Fitting a minibinder to the TlpA disulfide reductase

A tryptophan, set in a loop just ahead of a Cys-Gly-Pro-Cys motif, was the landmark of the site on this target, a bacterial protein disulfide reductase of the TlpA family. Facing it was a helical minibinder of 72 residues. Nothing here was measured: the complexes were modelled, and each effect on binding was inferred from a computed assessment of the interface.

Target sequence: MKSFLTVALATLMLASVGCGQAGDKQTAVKVEDAKKLSFTYKTTDGELVDARQFYGKVVIVDIWDTWCGPCRKGIPHFVDLYEQYKGQVEIVGLAFGREGAPKVKAFADQMKINYPNGIFSEEAAKQFGQPRSIPTCFIIGKNGEIAETVVGYRPKEFFEQKIQSLLKA

Starting binder: MTREEIREEVKELYEPLSAGLEPEDIRAMSDDDSVTAFARKLGLWKLTDEQEAWIREAVREARAEYFARLAA

A model of the two together, with the target as the first chain:
Amino acid sequence: MKSFLTVALATLMLASVGCGQAGDKQTAVKVEDAKKLSFTYKTTDGELVDARQFYGKVVIVDIWDTWCGPCRKGIPHFVDLYEQYKGQVEIVGLAFGREGAPKVKAFADQMKINYPNGIFSEEAAKQFGQPRSIPTCFIIGKNGEIAETVVGYRPKEFFEQKIQSLLKA
Amino acid sequence: MTREEIREEVKELYEPLSAGLEPEDIRAMSDDDSVTAFARKLGLWKLTDEQEAWIREAVREARAEYFARLAA
Repeated sequence: MKSFLTVALATLMLASVGCGQAGDKQTAVKVEDAKKLSFTYKTTDGELVDARQFYGKVVIVDIWDTWCGPCRKGIPHFVDLYEQYKGQVEIVGLAFGREGAPKVKAFADQMKINYPNGIFSEEAAKQFGQPRSIPTCFIIGKNGEIAETVVGYRPKEFFEQKIQSLLKA
Repeated sequence: MTREEIREEVKELYEPLSAGLEPEDIRAMSDDDSVTAFARKLGLWKLTDEQEAWIREAVREARAEYFARLAA
């Protein structure tokens, strides 16, 4: 009785935590155990960017797409925050779908997005996993470590509070 | 992934995706957007023609079921 309960509890803990979507699929990209930003992405203009260049800044990575209403609702917030905290905060939009750079670029121009956008890559998936829904945002501290994962729409004040906290750290 | 594994995974994943979106947003997704979105959710970055067809089938089926439930 005692030995069986111990094994069952340990197995349940590992199964419930270790059974994340990224880790269980045969063909899925596995989430790496990297604590710091280490991925590359391609901008909508075709430029390859190494996210490690953002060390020293608070970074918001917004996983979104043009068809996503809640994502579009949040875009004006990020436009304001990017301008307000220029030099201290980096914001990167990574479009989720493969219809890719021209569609995203045209939409970004129409929405007057002032921060970089690119395409969600396999390398980014190794770092962030495959989001089950969008928008999903990752808030990264100045040391390059992911401080928070935010699923769903949040008002501007939510992100501003996180930014201010991480800038002081 | 097999055809049946893809069908089951898309069916399971469809409800969380649609629950976070309004029906209008779902109607605005092209078939190609849907195929790519679910390929990414499944961690499939390079699709064979067969896998793409299987995902397209599964998404169309799940979408039809979603709108049938919505109309009820």

In the starting model, the binder's Leu17, Leu21, Met29 and Asp33 surrounded that tryptophan, Trp67. Binder helix 3 lay along the target's Phe96, Gly97 and Arg98, and acidic binder side chains paired with the target's Arg72, Arg98 and Lys103. Each variant was built on and compared with the incumbent, the best design up to that point.

The first variant, with tyrosine in place of Leu42 in binder helix 3, was predicted to bind much worse. The leucine had made no consistent contact with the target, and the variant could not be placed reliably. The larger ring may have disturbed the binder's own packing.

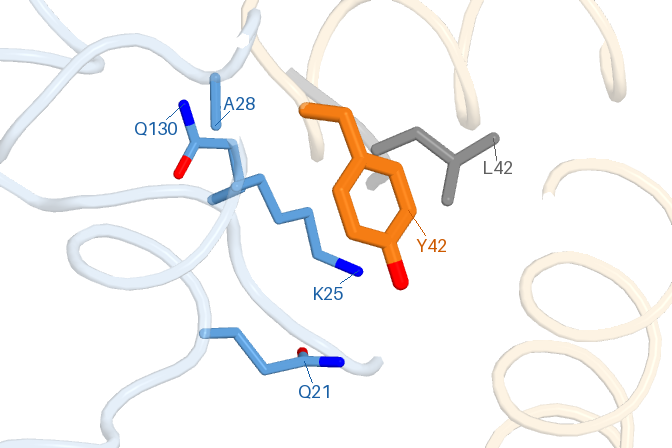
Tyrosine (orange) in place of Leu42 (gray), overlaid on the earlier pose, with the target's Gln21, Lys25, Ala28 and Gln130 in blue. The close-ups each come from a single predicted structure, whose polar contacts are dashed; the text counts only contacts that most of the models share.

With methionine in place of Leu21 and valine in place of Lys41, the design was predicted to bind much better. In the loop after helix 1, the leucine had rested against the target's Trp67, Cys68 and Pro70; methionine kept Trp67 and Pro70. In helix 3, the lysine had leaned on the target's Phe96 and hydrogen-bonded to the backbone of its Arg132, whereas valine simply packed against both. The binder's Thr36 lost a hydrogen bond to the target's Arg98. A compact nonpolar group may suit the phenylalanine ring better than a long charged one, but neither substitution could be credited alone. Both were carried forward.

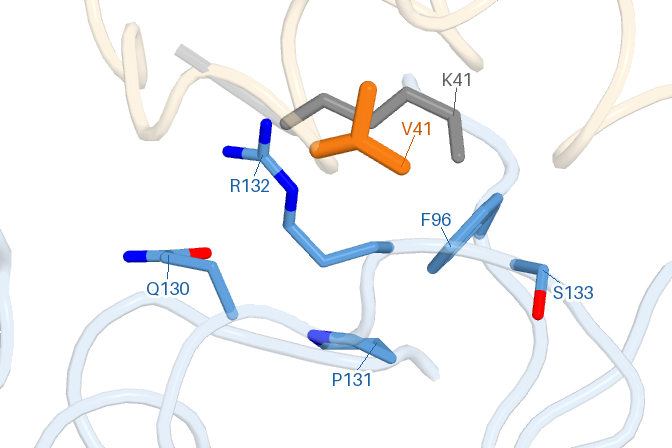
Valine in place of Lys41, beside the target's Phe96, Pro131 and Arg132.

Leucine in place of Gly20, together with glutamine in place of Glu52, gave a variant predicted to bind much worse. The loop glycine had only grazed the target's Pro70, while the glutamate, in helix 4, had formed a salt bridge with the target's Arg98. No dependable arrangement of the complex emerged, so a crowded loop and a lost charge both remained possible causes.

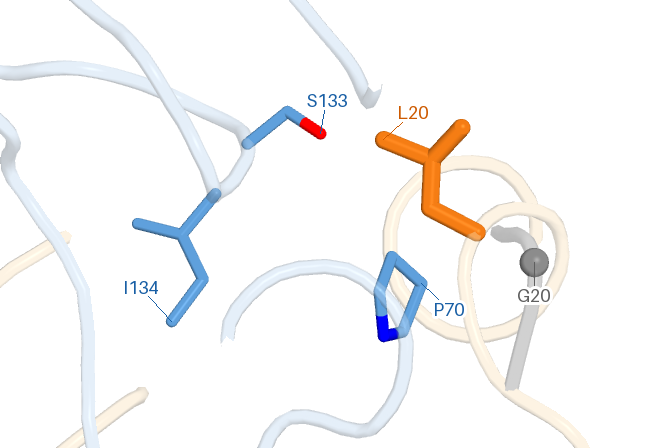
Leucine in place of Gly20, near the target's Pro70, Ser133 and Ile134.

A variant carrying methionine in place of Arg40 and glutamate in place of Trp45 was predicted to bind far worse. The arginine, in helix 3, had lain against the target's Phe96 and hydrogen-bonded to its backbone. The tryptophan, in the following loop, had covered the target's Phe120, Ser121, Glu122 and Ala125. The new binding position was uncertain, and with a hydrogen-bond donor and a broad ring removed together, the blame could not be divided.

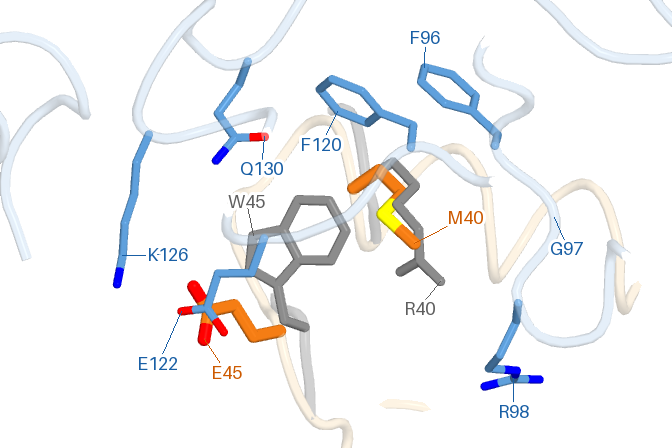
Methionine in place of Arg40 and glutamate in place of Trp45, overlaid on the earlier pose near the target's Phe96, Phe120 and Glu122.

Arginine in place of Lys11, in helix 1, left predicted binding about the same. Neither side chain engaged the target consistently, and the positive charge was preserved. The hydrogen bond from the binder's Thr36 to the target's Arg98 returned without evident benefit, and the incumbent stayed.

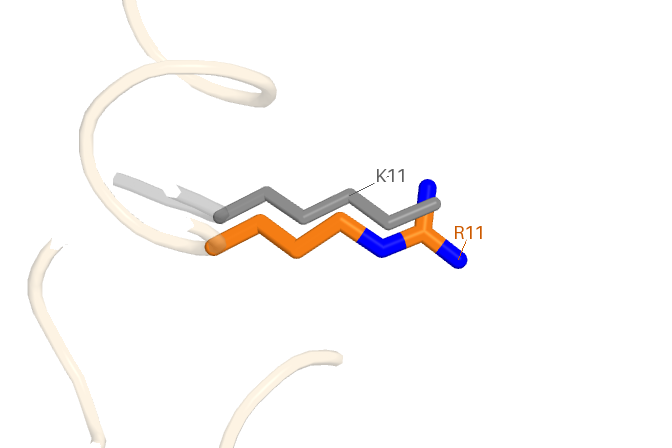
Arginine in place of Lys11, with no target residue near enough to show.

Given tyrosine in place of Gly43, in the loop after helix 3, the binder was predicted to bind much worse. Glycine had merely brushed the target's Gln130, and tyrosine packed against it, so the contacts did not explain the loss. Glycine can adopt backbone angles that strain other residues, and this loop may have needed that freedom.

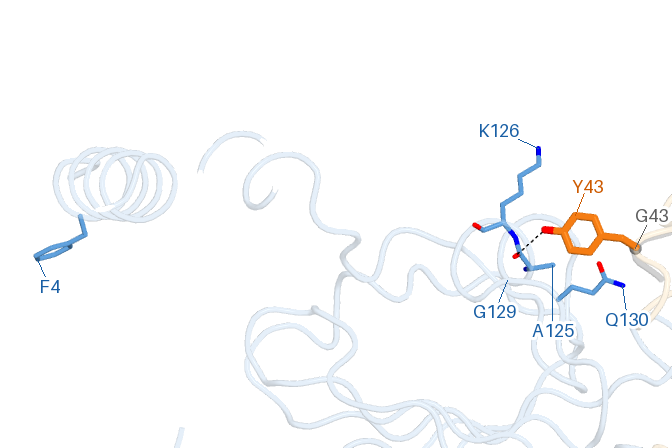
Tyrosine in place of Gly43, near the target's Lys126, Gly129 and Gln130.

The variant with serine in place of Met21 was predicted to bind about as well as the incumbent, and was not kept. Methionine's packing against the target's Trp67 and Pro70 gave way to a hydrogen bond with the backbone of the target's Gly69. The binder's Asp33 also left that tryptophan, and its Glu52 lost the salt bridge to the target's Arg98. The small hydroxyl's new bond may have offset these losses.

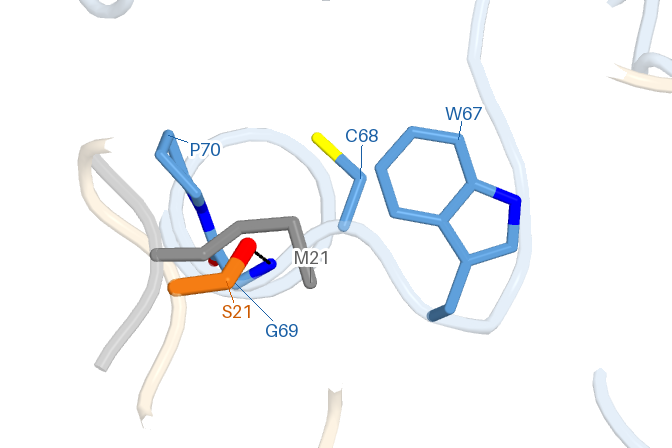
Serine in place of Met21, beside the target's Trp67, Cys68, Gly69 and Pro70.

Glutamate in place of Trp45, now on its own, produced a design predicted to bind much worse. Without the ring that had spanned the target's Phe120 to Glu122 and Ala125, the binder found no convincing position. This substitution was therefore damaging even with the binder's Arg40 intact. Glutamate offers little nonpolar surface and might also have been repelled by the target's Glu122.

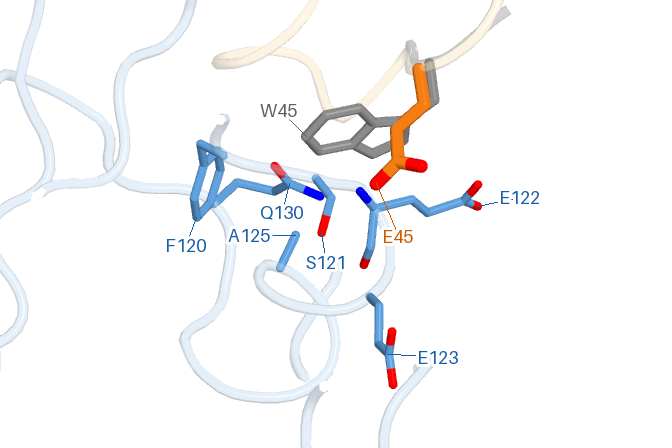
Glutamate in place of Trp45, overlaid on the earlier pose near the target's Phe120, Ser121, Glu122 and Ala125.

With leucine in place of Trp45, the binder was also predicted to bind much worse, and again no trustworthy complex was obtained. Leucine is uncharged, so repulsion could not account for both results. The patch around the target's Phe120 seemed to need the broad, flat indole ring, which a smaller hydrophobic group could not replace.

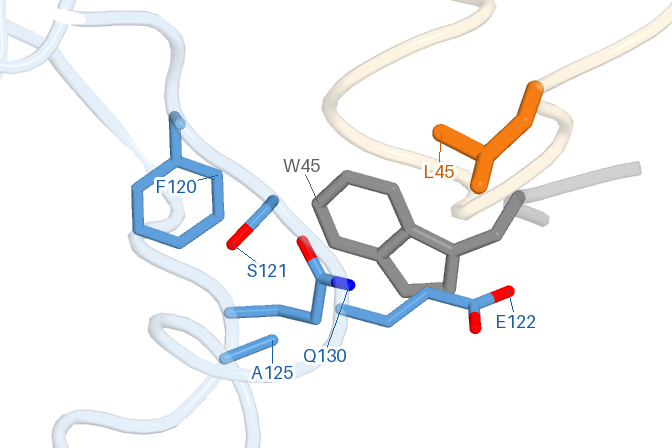
Leucine in place of Trp45, with the target's Phe120, Ser121, Glu122 and Ala125.

Histidine in place of Met29 and serine in place of Leu47, both in loops, made a variant predicted to bind far worse. Histidine still met the target's Trp67, as methionine had, while serine gave up leucine's faint contact with the target's Arg98. The binder shifted, bringing its Leu17 onto the target's Ile134 and its Arg40 into a hydrogen bond with the backbone of the target's Gly97. Meanwhile its Asp25 lost the salt bridge to the target's Arg72, and its Asp33 and Ala37 came off the tryptophan. Either polar replacement might have loosened the packing that positioned the helices.

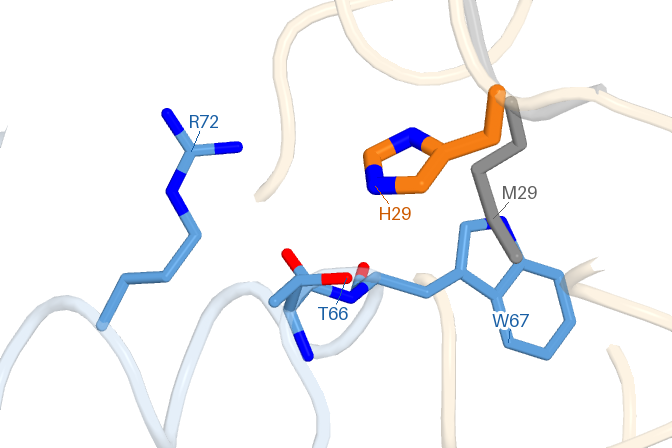
Histidine in place of Met29, with the old binder overlaid on the new pose near the target's Thr66, Trp67 and Arg72.

With alanine in place of Val59, in helix 4, the design was predicted to bind better, and it became the incumbent. Neither residue held a lasting contact with the target. The binder's Thr36 regained its hydrogen bond to the target's Arg98, but that had also happened with arginine at position 11, to no advantage. The contacts thus left the gain unexplained, though a subtle change in helix packing was conceivable.

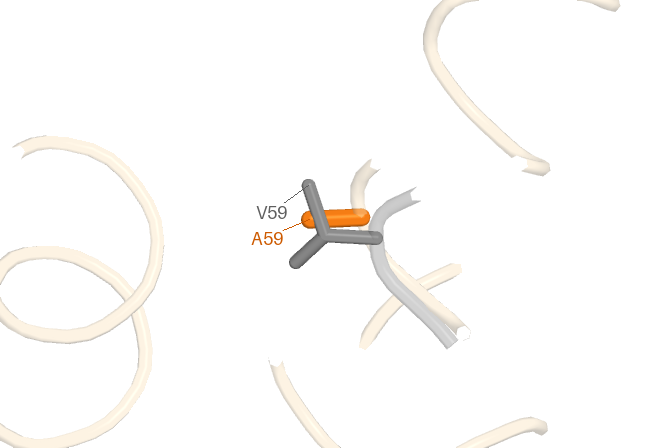
Alanine in place of Val59, with no target residue close enough to draw.

Isoleucine in place of Leu13, combined with glycine in place of Met21, yielded a binder predicted to bind much worse. In helix 1, the leucine had packed against the target's Arg132, which isoleucine scarcely reached. Glycine gave up methionine's contact with the target's Trp67 and only skimmed its Pro70. The binder's Glu9 gained a salt bridge to the target's Arg132, while the binder's Thr36 lost its hydrogen bond. Thinner packing at either position was a plausible cause; unlike serine, glycine had no hydroxyl to offer in exchange.

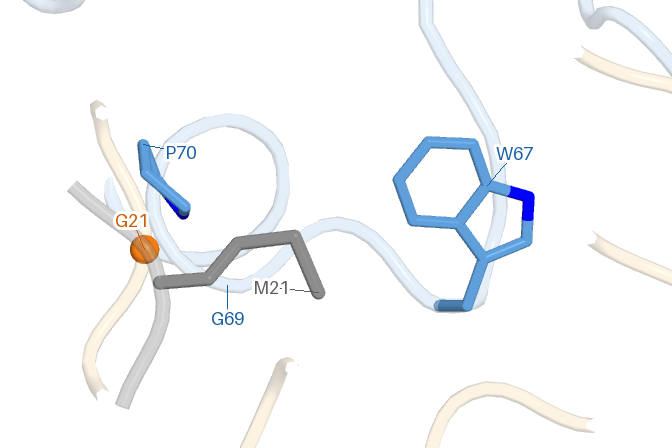
Glycine in place of Met21, near the target's Trp67, Gly69 and Pro70.

A design with phenylalanine in place of Leu13 and glycine in place of Met29 was predicted to bind far worse. The original residues had rested on the target's Arg132 and Trp67, respectively, and the new model was too uncertain for its contacts to be read. Added bulk in helix 1 or an emptied space beside the tryptophan could each have been responsible.

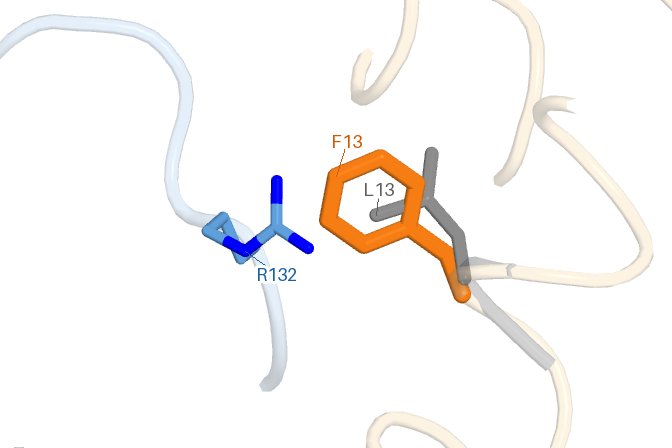
Phenylalanine in place of Leu13, overlaid on the earlier pose beside the target's Arg132.

Lysine in place of Arg40 and valine in place of Glu52 made little difference to predicted binding, and neither was retained. Lysine preserved arginine's packing and backbone hydrogen bond at the target's Phe96, and also bonded to the target's backbone at Gly97 and Phe120. The binder's Ala37 gained contact with the target's Phe96. The target's Arg98, however, lost its salt bridge with binder position 52 and its hydrogen bond with the binder's Thr36. Gains and losses may have cancelled, and the salt bridge appeared dispensable in this setting.

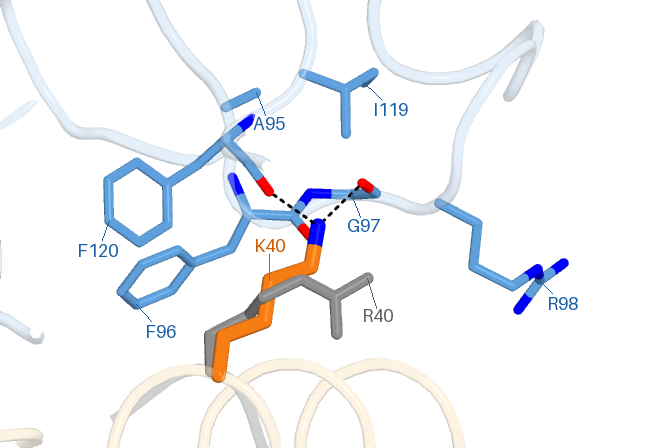
Lysine in place of Arg40, among the target's Phe96, Gly97, Arg98 and Phe120.

Carrying phenylalanine in place of Met29 and histidine in place of Gly43, the binder was predicted to bind much worse. The methionine had lain on the target's Trp67 and the glycine had lightly touched its Gln130, but the variant had no reliable placement. Either loop may have struggled to hold a ring; the earlier tyrosine result cast suspicion on position 43 without clearing position 29.

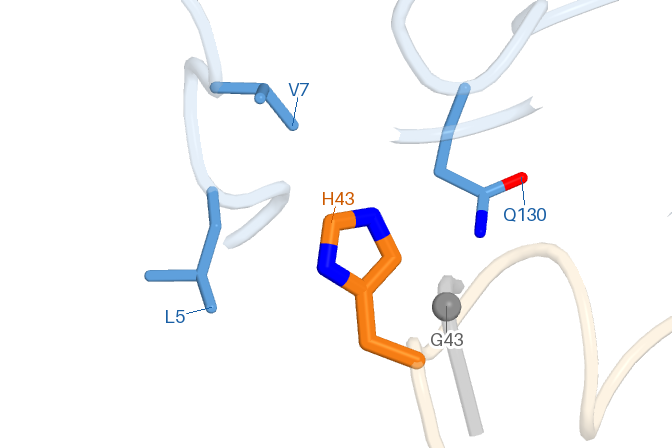
Histidine in place of Gly43, near the target's Leu5, Val7 and Gln130.

The best design overall had methionine in place of Leu21, valine in place of Lys41 and alanine in place of Val59. It was predicted to bind much better than the starting binder, and its interface was modelled with confidence.

Final binder: MTREEIREEVKELYEPLSAGMEPEDIRAMSDDDSVTAFARVLGLWKLTDEQEAWIREAAREARAEYFARLAA

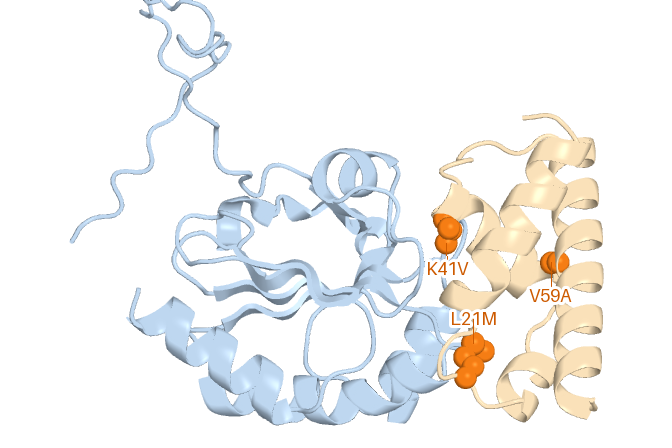
The whole final complex, with the target in pale blue, the binder in pale orange and the substituted side chains as orange spheres.

Taken together, the predictions favored a binder that enclosed the target's Trp67 with mostly nonpolar side chains: Leu17, Met21, Met29 and Ala37, although serine was tolerated at 21. At the target's Phe96, they favored the binder's small Val41, introduced only alongside Met21, and a long positive side chain at 40, arginine or lysine, able to hydrogen-bond to backbone. The clearest preference was for the binder's Trp45 over the patch around the target's Phe120. Around these anchors, the binder's Leu13 packed against the target's Arg132, and its Asp25 and Asp33 paired with the target's Arg72 and Lys103. The target's Arg98 was met by the binder's Asp32, Thr36 and Glu52, though the polar bonds of the latter two seemed negotiable.

The predictions disfavored glutamate or leucine at binder position 45 and tyrosine at 42 or 43. Changes to the binder's Leu13, Gly20, Met29 and Leu47 also accompanied large predicted losses, but always beside another substitution, so the case for preserving each was less direct.